The starting design is a 123-residue nanobody (VHH) that sits against a largely helical face of its target, a CdiI immunity protein domain-containing protein from Pseudomonadota. All structures and binding outcomes described here are computed predictions, with no experimental measurement behind them.

Target sequence: MNSEFPVIKNMFSAYLSQDFDLEFGSADEAIFAFSSHADHIDKERALAELDVLLNADLDEEQLKNIIFDGLGCCYFYPAEWSDGIVWLRHVSSLLKK

Starting design: ELQLVESGGGLVQAGGSLTVSCAASGFTVSDYDMGWSRQAPGKERELVAAIFRNGKINYADTVKGRFTISRDNAKNTLYLQMNSLKPEDTAMYYCAAWEVDRSGPPVRIVFYWGQGTQVTVSG

Backbone model:
């Protein structure tokens, strides 16, 4: 439908799906798997899409809504991270490796 | 009605410079996050420069140090100054503006695009 973030939607919905811990072991390993499958251009597009979100002046509730409902992420980051901004910056750092 | 109209594209030799402009109407450029994307033939659109409402600026690594994004609030216009141009910078350059649509779940980012201006770098 109305996805302006096709690359991170694929990353979150396909790699951080309901079975991500069984399939990859952890959320970080799922991101690493995406990164190893993506070509250079897709990694740069993912980083640009994350930049748009990180600078959109979203509060935590709005950001959770986008991540879970909009982008289809099944990883419940609030259990391990203080907020979505901190977690998404971590995701960006993993993609740069 | 929100409109973005790009201009200033053209043919330039490698190593040269070019500035493209985006005239905005129907909104005030300082109220939106804005940027420039480019699309080369057969490739996906790539955001290369962004200027956010708070004045923060980000560049893609491939253009950092060579491209400068700016806006002129009095003229309601966004600019991209491109220096040290390379053949790989050849693309259609699109002005973009985006905002958060908070009217319903899920919260969405909505993009508005111009029709683009062609930049061709020879040599």
């Amino acid at each position: 439908m109305n996805s302006e973030f096709p690359v991170i939607k694929n990353m979150f919905s396909a790699y951080l799906s309901q079975d991500f811990d069984l399939e990859f072991g952890s959320a970080d390993e799922a991101i690493f798997a995406f990164s190893s499958h993506a070509d250079h251009i897709d990694k740069e597009r993912a980083l640009a899409e994350l930049d748009v979100l990180l600078n959109a002046d979203l509060d935590e509730e709005q950001l959770k809504n986008i991540i879970f409902d909009g982008l289809g992420c099944c990883y419940f980051y609030p259990a391990e991270w203080s907020d979505g901004i901190v977690w998404l910056r971590h995701v960006s750092s993993l993609l740069k490796k | 009605e929100l409109q973005l109209v790009e201009s200033g594209g053209g043919l330039v030799q490698a190593g040269g410079s070019l500035t493209v402009s985006c005239a905005a109407s129907g909104f005030t450029v300082s109220d939106y996050d804005m940027g420039w994307s480019r699309q080369a033939p057969g490739k996906e659109r790539e955001l290369v420069a962004a200027i956010f409402r708070n004045g923060k600026i980000n560049y893609a690594d491939t253009v950092k140090g060579r491209f400068t994004i700016s806006r002129d609030n009095a003229k309601n216009t966004l600019y991209l100054q491109m220096n040290s141009l390379k053949p790989e910078d050849t693309a259609m350059y699109y002005c973009a503006a985006w905002e958060v649509d908070r009217s319903g779940p899920p919260v969405r980012i909505v993009f508005y695009w111009g029709q683009g201006t062609q930049v061709t770098v020879s040599g």

Residues are numbered sequentially along each chain, not by an antibody scheme. The binder's CDR3 covers a mostly nonpolar patch: Trp98 lies on target Val52, Val100 on Ala56 and Leu58, Val107 on Gln62 and Ile66, Ile109 on Phe5 and Leu53, and Phe111 on Glu4, Phe5 and Val52. CDR2 meets a more polar stretch, where binder Phe52 and Lys56 contact target Asn55, Asn58 hydrogen-bonds to target Asp51, and Arg53 forms a salt bridge with target Asp57. In the binder's framework, Glu44 and Leu47 rest on target Arg45 and Ala48, respectively.

Each step makes one or more swaps in the best binder so far, called the parent.

## Step 1: F111Y

The computed reading of F111Y is a probable loss in affinity. Phe111, in CDR3, lies against target Glu4, Phe5 and Val52, whereas the tyrosine variant cannot be placed reliably on the target. The added hydroxyl may fit poorly beside the nonpolar side chains there. The starting design remains the parent.

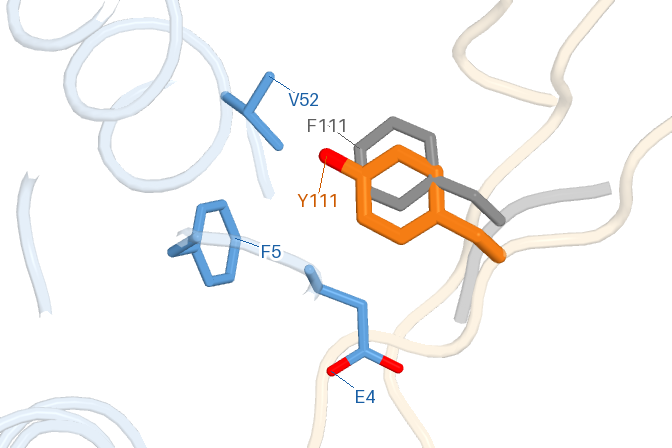
F111Y beside target Glu4, Phe5 and Val52, with the old side chain in gray, the new one in orange and target residues in blue. Each close-up shows one of several predicted models, with close polar atoms joined by dashes; the text goes by what most predictions agree on, which may be fewer bonds.

## Step 2: P106K

Relative to the parent, P106K is predicted to strengthen the interaction. Pro106, in CDR3, only grazes target Asn65, while lysine also comes within reach of Asp69. These contacts are light, but a positive charge near that carboxylate is a plausible source of the gain. Lys106 is carried forward.

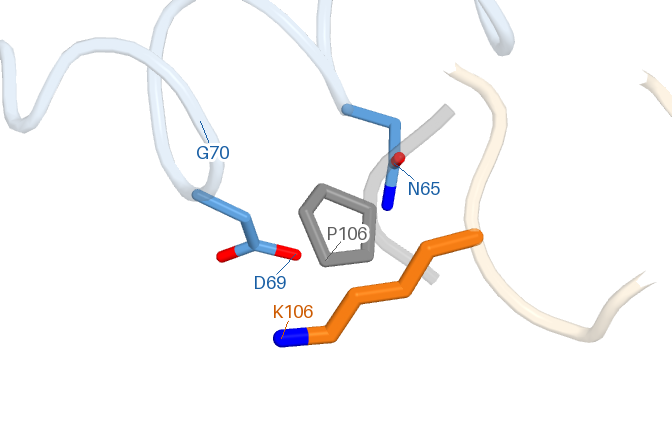
P106K with target Asn65, Asp69 and Gly70.

## Step 3: R108E

Consider R108E, which raises the predicted affinity. Arg108, in CDR3, has no lasting contact with the target, and glutamate merely brushes target Met1 and Asn2. Elsewhere, binder Lys106 settles against target Asp69, Val107 against Asn65, and framework Trp113 gains a hydrogen bond to target Glu4. The charge reversal may suit the target's nearby amino terminus, or it may help the whole loop seat itself. Glu108 joins Lys106 in the parent.

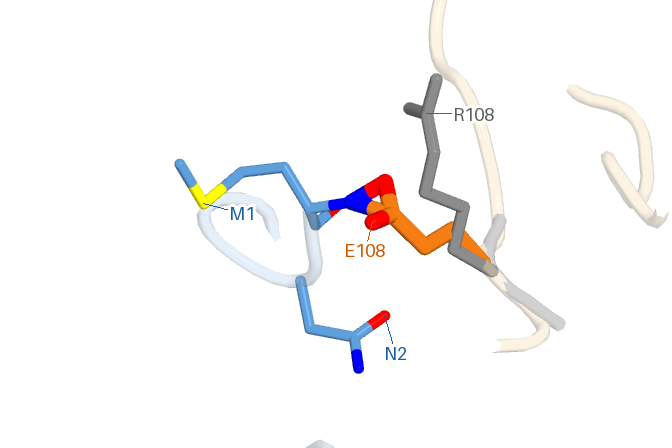
R108E with target Met1 and Asn2.

## Step 4: F111I

For F111I, the prediction is a large loss in affinity. The parent's ring rests on target Glu4 and Phe5, and with isoleucine no dependable binding mode emerges. Since isoleucine is also nonpolar, the site appears to need the shape and reach of a flat ring, preferably without tyrosine's hydroxyl. Phe111 stays.

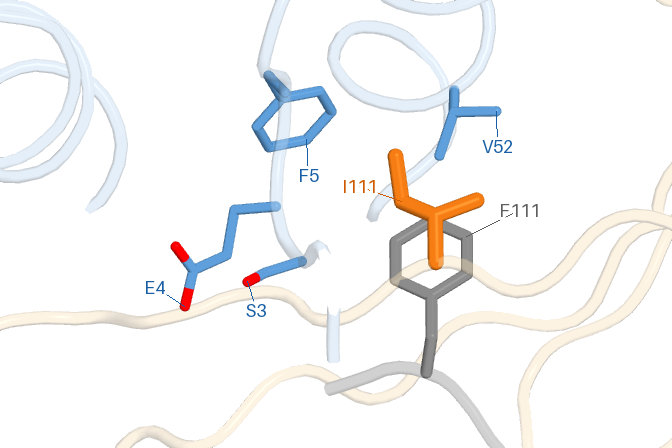
F111I with target Ser3, Glu4, Phe5 and Val52.

## Step 5: D33S

Compared with the parent, D33S makes the modelled interaction much weaker. Asp33, in CDR1, has only glancing contact with target Asn55 and Ala56, yet the serine variant has no well-defined position on the target. These contacts do not explain so large an effect, although the carboxylate could be supporting the binder's own loops. The swap is dropped.

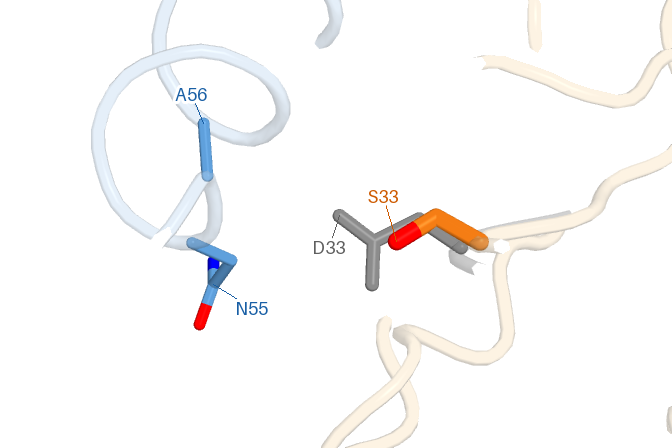
D33S with target Asn55 and Ala56.

## Step 6: I109N

With I109N, the expected affinity falls far below the parent's. Ile109, in CDR3, sits among target Phe5, Leu53 and Ile66, and the asparagine variant yields no trustworthy complex. An amide in this hydrophobic cluster would probably give up its water without finding hydrogen-bond partners in return. The parent is unchanged.

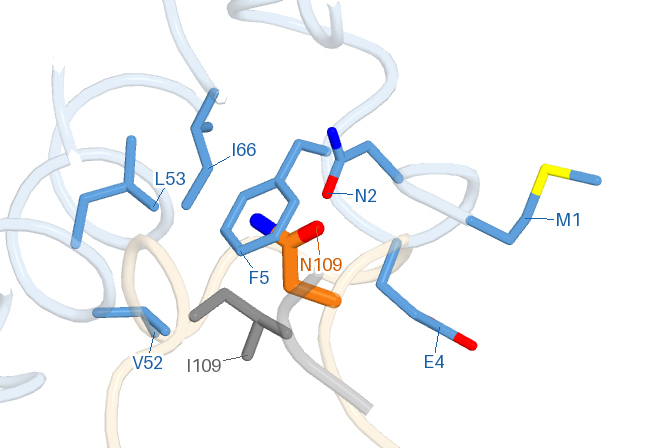
I109N overlaid on the parent's pose, with target residues including Phe5, Val52, Leu53 and Ile66.

## Step 7: F52T

F52T reads as a large loss in predicted affinity. Phe52, in CDR2, lies across target Asp51 and Asn55, a helical turn apart, while the placement of the threonine variant is uncertain. A short, branched side chain probably cannot cover the same stretch of helix. The swap is not kept.

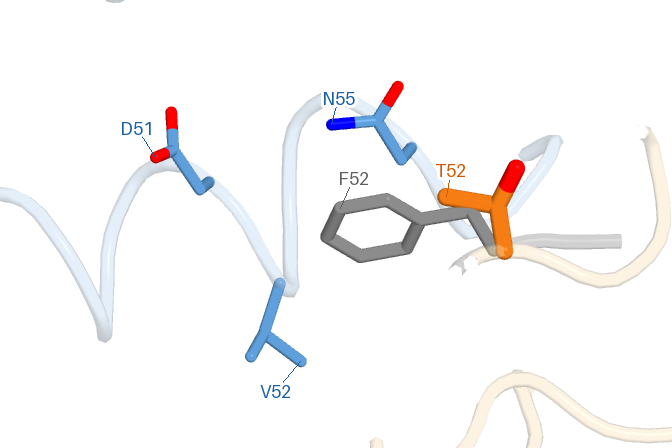
F52T overlaid on the parent's pose, with target Asp51, Val52 and Asn55.

## Step 8: E108Y

Relative to the parent, E108Y is predicted to weaken the interaction greatly. Faint contact with target Met1 and Asn2 gives way to equally faint contact with Ile66, and binder Trp113 loses its hydrogen bond to target Glu4. As both arginine and tyrosine fare worse than glutamate, this position may act through negative charge more than through packing. Glu108 is retained.

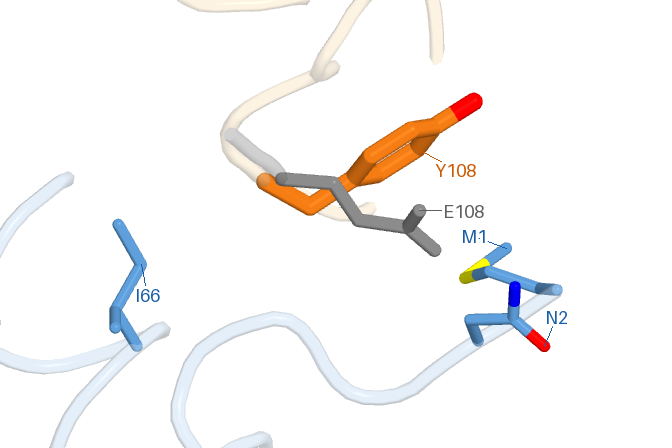
E108Y with target Met1, Asn2 and Ile66.

## Step 9: F52Y and I109F

Consider F52Y and I109F together: the computed affinity rises above the parent's. Tyr52 keeps the ring against target Asp51 and Asn55, adds Val52, and hydrogen-bonds to both the side chain and the backbone of Asp51. Phe109 retains target Phe5 and Leu53, leaves Ile66, and extends to Val52, Ala56 and Leu58.

Neighboring contacts also shift. The hydrogen bond to the backbone of target Ala56 passes from binder Arg53 to Arg102, which comes off target Gln62, and binder Asn58 now touches target Asp51 without hydrogen-bonding to it. Both the new polar anchor and the fuller hydrophobic packing could contribute, but neither swap is tested alone. Both are carried forward.

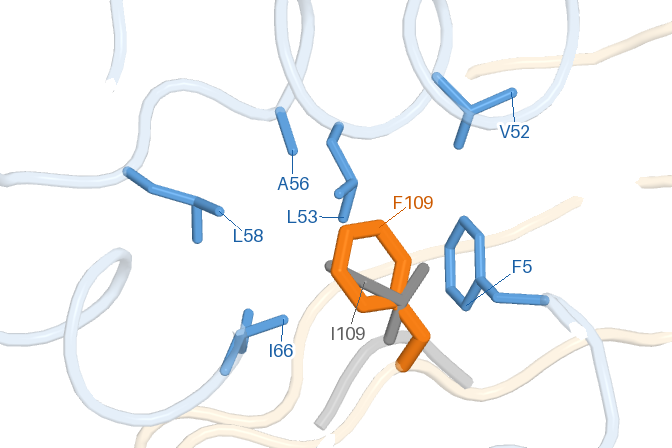
I109F with target Phe5, Val52, Leu53, Ala56, Leu58 and Ile66.

## Step 10: V107H

The prediction for V107H is a probable loss in affinity. Val107, in CDR3, leans on target Gln62 and Ile66. Histidine stays against Gln62 and hydrogen-bonds to it but gives up Ile66, which suggests that an added polar bond does not repay the lost nonpolar contact. Val107 stays.

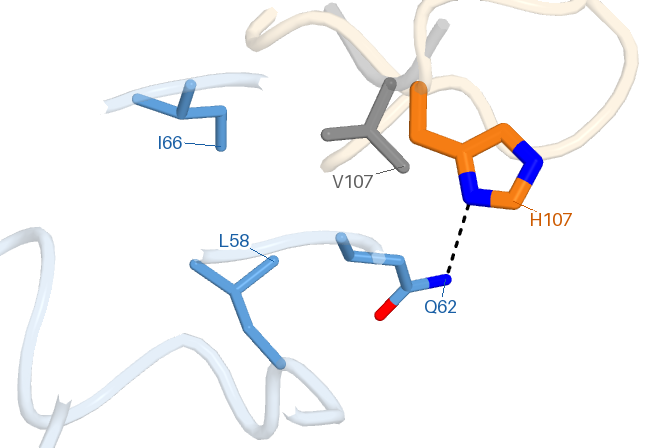
V107H with target Leu58, Gln62 and Ile66.

## Step 11: Y52H

Against the parent, Y52H makes the predicted interaction weaker. Histidine lies on target Asp51 and Asn55 and hydrogen-bonds to both, but it lacks tyrosine's bond to the Asp51 backbone and its contact with Val52. Binder Lys56 also loses its hydrogen bond to target Asn55. The smaller, more polar ring seems to fill the site less well, and Tyr52 is kept.

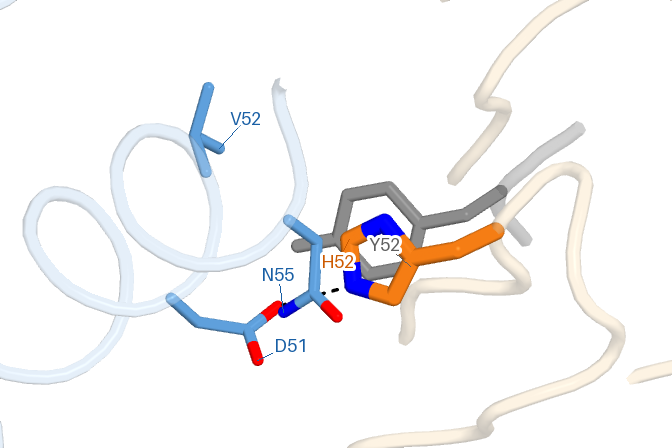
Y52H with target Asp51, Val52 and Asn55.

## Step 12: Y52H and E108Q

When Y52H is paired with E108Q, the expected affinity is lowered relative to the parent. His52 hydrogen-bonds to target Asp51 but again misses its backbone and Val52, and the bond from binder Lys56 to target Asn55 is again absent. Gln108 loses glutamate's light touch on target Met1. Because Y52H alone is already unfavorable, the effect of E108Q is unresolved. Neither swap is kept.

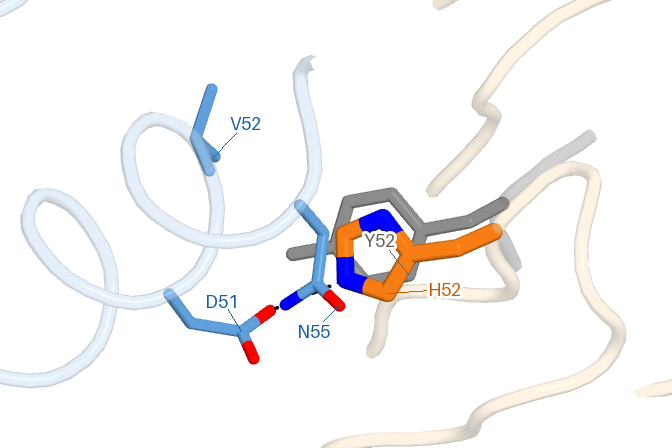
Y52H in the paired variant, with target Asp51, Val52 and Asn55.

## Step 13: Y52R and K106H

The computed reading of Y52R with K106H is a large loss in affinity. In the parent, Tyr52 engages target Asp51, Val52 and Asn55, and Lys106 rests on target Asn65; the variant finds no convincing arrangement. Flexible arginine may be a poor substitute for a ring, and histidine removes most of lysine's charge, but the two effects cannot be separated. Both swaps are dropped.

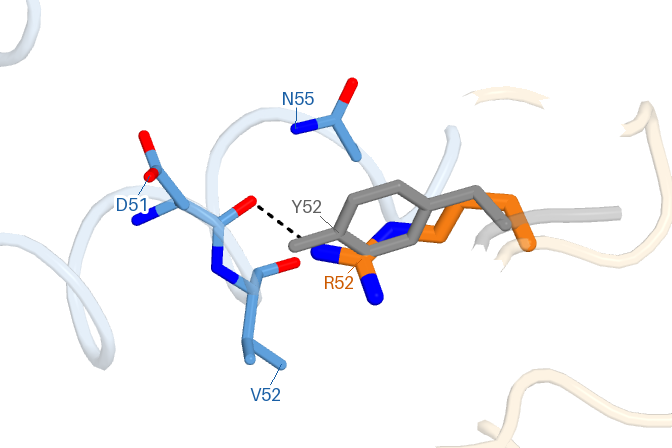
Y52R with target Asp51, Val52 and Asn55.

## Step 14: K56R

Relative to the parent, K56R makes the modelled interaction neither stronger nor weaker. Lys56, in CDR2, hydrogen-bonds to target Asn55, whereas arginine lies against Asn55 and forms a salt bridge with Asp51. One polar contact apparently replaces another of similar worth, as can happen where water competes for both. The parent keeps Lys56.

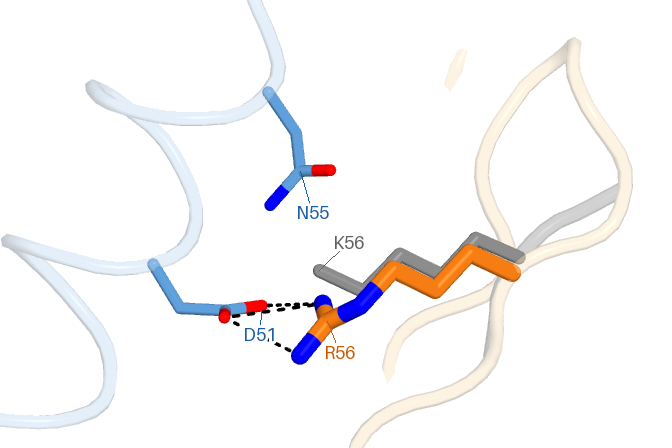
K56R with target Asp51 and Asn55.

## Step 15: N58I

Consider N58I, which lowers the predicted affinity. Both side chains at this CDR2 position sit against target Asp51, so the contacts alone do not explain the difference. A polar amide is plausibly a better neighbor for a carboxylate than a hydrocarbon that screens it from water. Asn58 stays.

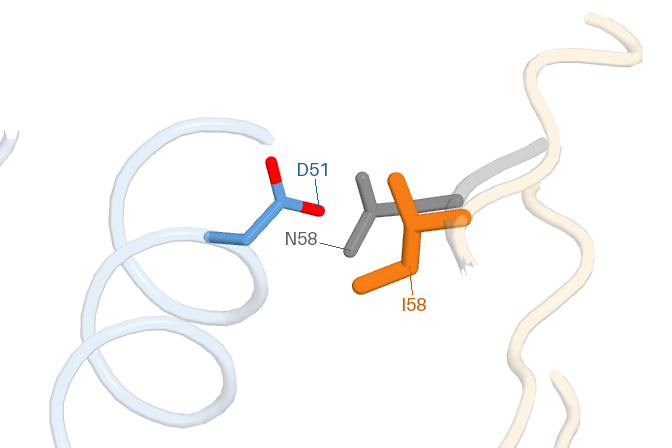
N58I with target Asp51.

## Step 16: Y52Q

For Y52Q, the prediction is a steep drop in affinity. Tyr52 hydrogen-bonds to target Asp51 while covering Val52 and Asn55, and the glutamine variant cannot be positioned with any certainty. Glutamine can form hydrogen bonds too, so the result points to a need for the ring itself, in keeping with the milder penalty for histidine. Tyr52 is retained.

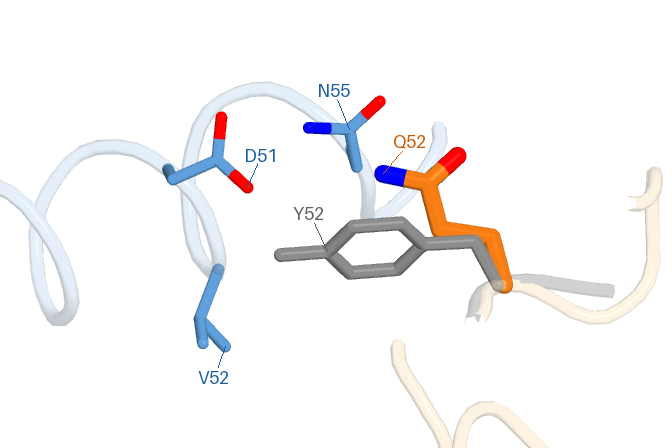
Y52Q overlaid on the parent's pose, with target Asp51, Val52 and Asn55.

## Step 17: R102L

R102L leaves the predicted interaction about as strong as the parent's. Arg102, in CDR3, hydrogen-bonds to the backbone of target Ala56 and Asp57, while leucine rests on Gln62 instead. Binder Val107 gains packing and a backbone hydrogen bond with target Asn65, and binder Lys56 loses its bond to target Asn55. Gains and losses appear to cancel, and the parent is unchanged.

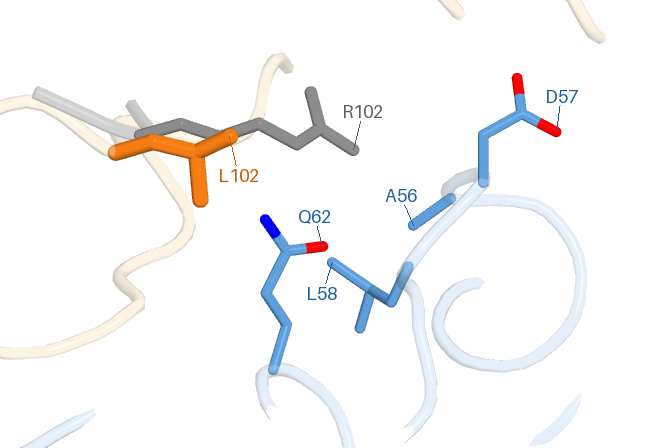
R102L with target Ala56, Asp57, Leu58 and Gln62.

## Step 18: E108D

With E108D, the computed affinity is neither raised nor lowered. Aspartate, like glutamate, just grazes target Met1, which supports the idea that charge matters more here than length. The bond from binder Lys56 to target Asn55 disappears without evident cost. Glu108 stays.

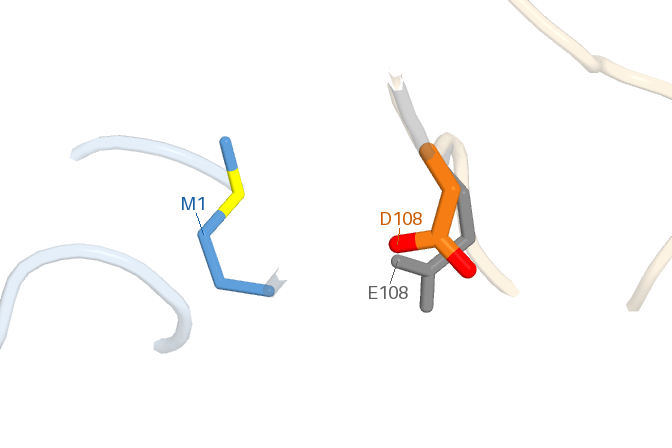
E108D with target Met1.

## Step 19: R102I

The reading of R102I is probably no real difference in predicted affinity. Isoleucine gives up arginine's hydrogen bonds to the backbone of target Ala56 and Asp57 and only skims Gln62. Meanwhile binder Lys106 meets target Asp69, and Val107 again gains packing and a backbone hydrogen bond with target Asn65, so the loop seems able to compensate. The parent keeps Arg102.

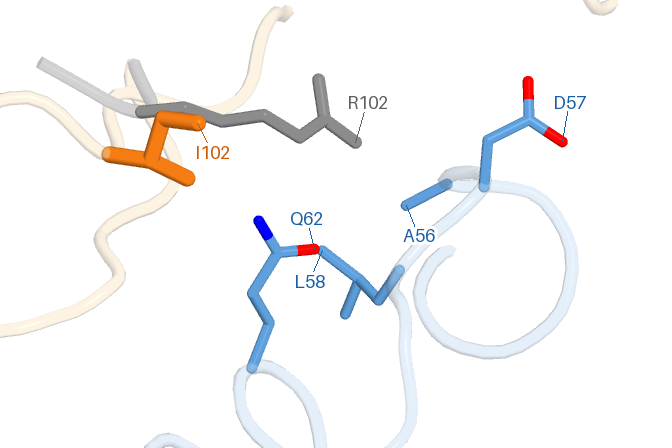
R102I with target Ala56, Asp57, Leu58 and Gln62.

## The final design and what the predictions favor

The best design overall is the one from step 9, carrying F52Y, P106K, R108E and I109F. Its predicted binding is far better than that of the starting design, and its interface is modelled with moderate confidence.

Final design: ELQLVESGGGLVQAGGSLTVSCAASGFTVSDYDMGWSRQAPGKERELVAAIYRNGKINYADTVKGRFTISRDNAKNTLYLQMNSLKPEDTAMYYCAAWEVDRSGPKVEFVFYWGQGTQVTVSG

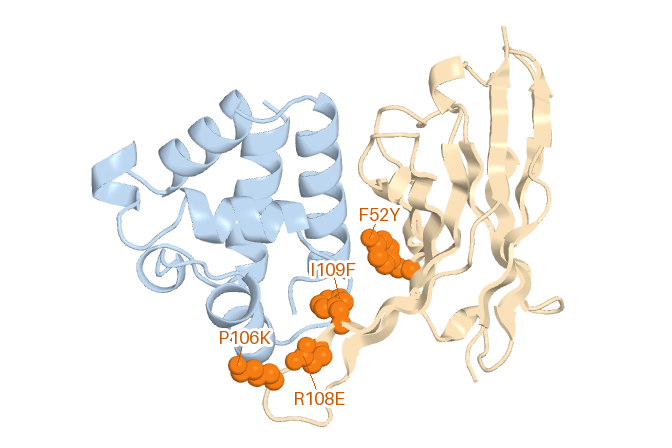
The whole final complex, with the target in pale blue, the binder in pale orange and the side chains that differ from the start as orange spheres.

The predictions favor an interface carried by binder positions 52, 109 and 111. Position 52 calls for a six-membered aromatic ring across target Asp51 and Asn55, with tyrosine also able to hydrogen-bond to Asp51. Position 109 needs a bulky hydrophobe against target Phe5 and Leu53, and the best combination seen is Phe109 with Tyr52. Position 111, beside target Glu4, prefers phenylalanine to tyrosine and especially to isoleucine.

Around this core, the favored binder has lysine at 106 near target Asn65 and Asp69, a small hydrophobe at 107 on target Ile66, an acidic residue at 108, asparagine at 58 and aspartate at 33. There is more latitude at 56, which accepts lysine or arginine, and at 102, which accepts arginine, leucine or isoleucine.

The predictions argue against removing the rings at 52 or 111, putting polar side chains at 107 or 109, and placing a hydrophobe at 58 beside target Asp51. They also caution against treating lightly contacting residues as free to change, since swaps that remove the acid at 33 or 108 can cost a great deal of computed affinity.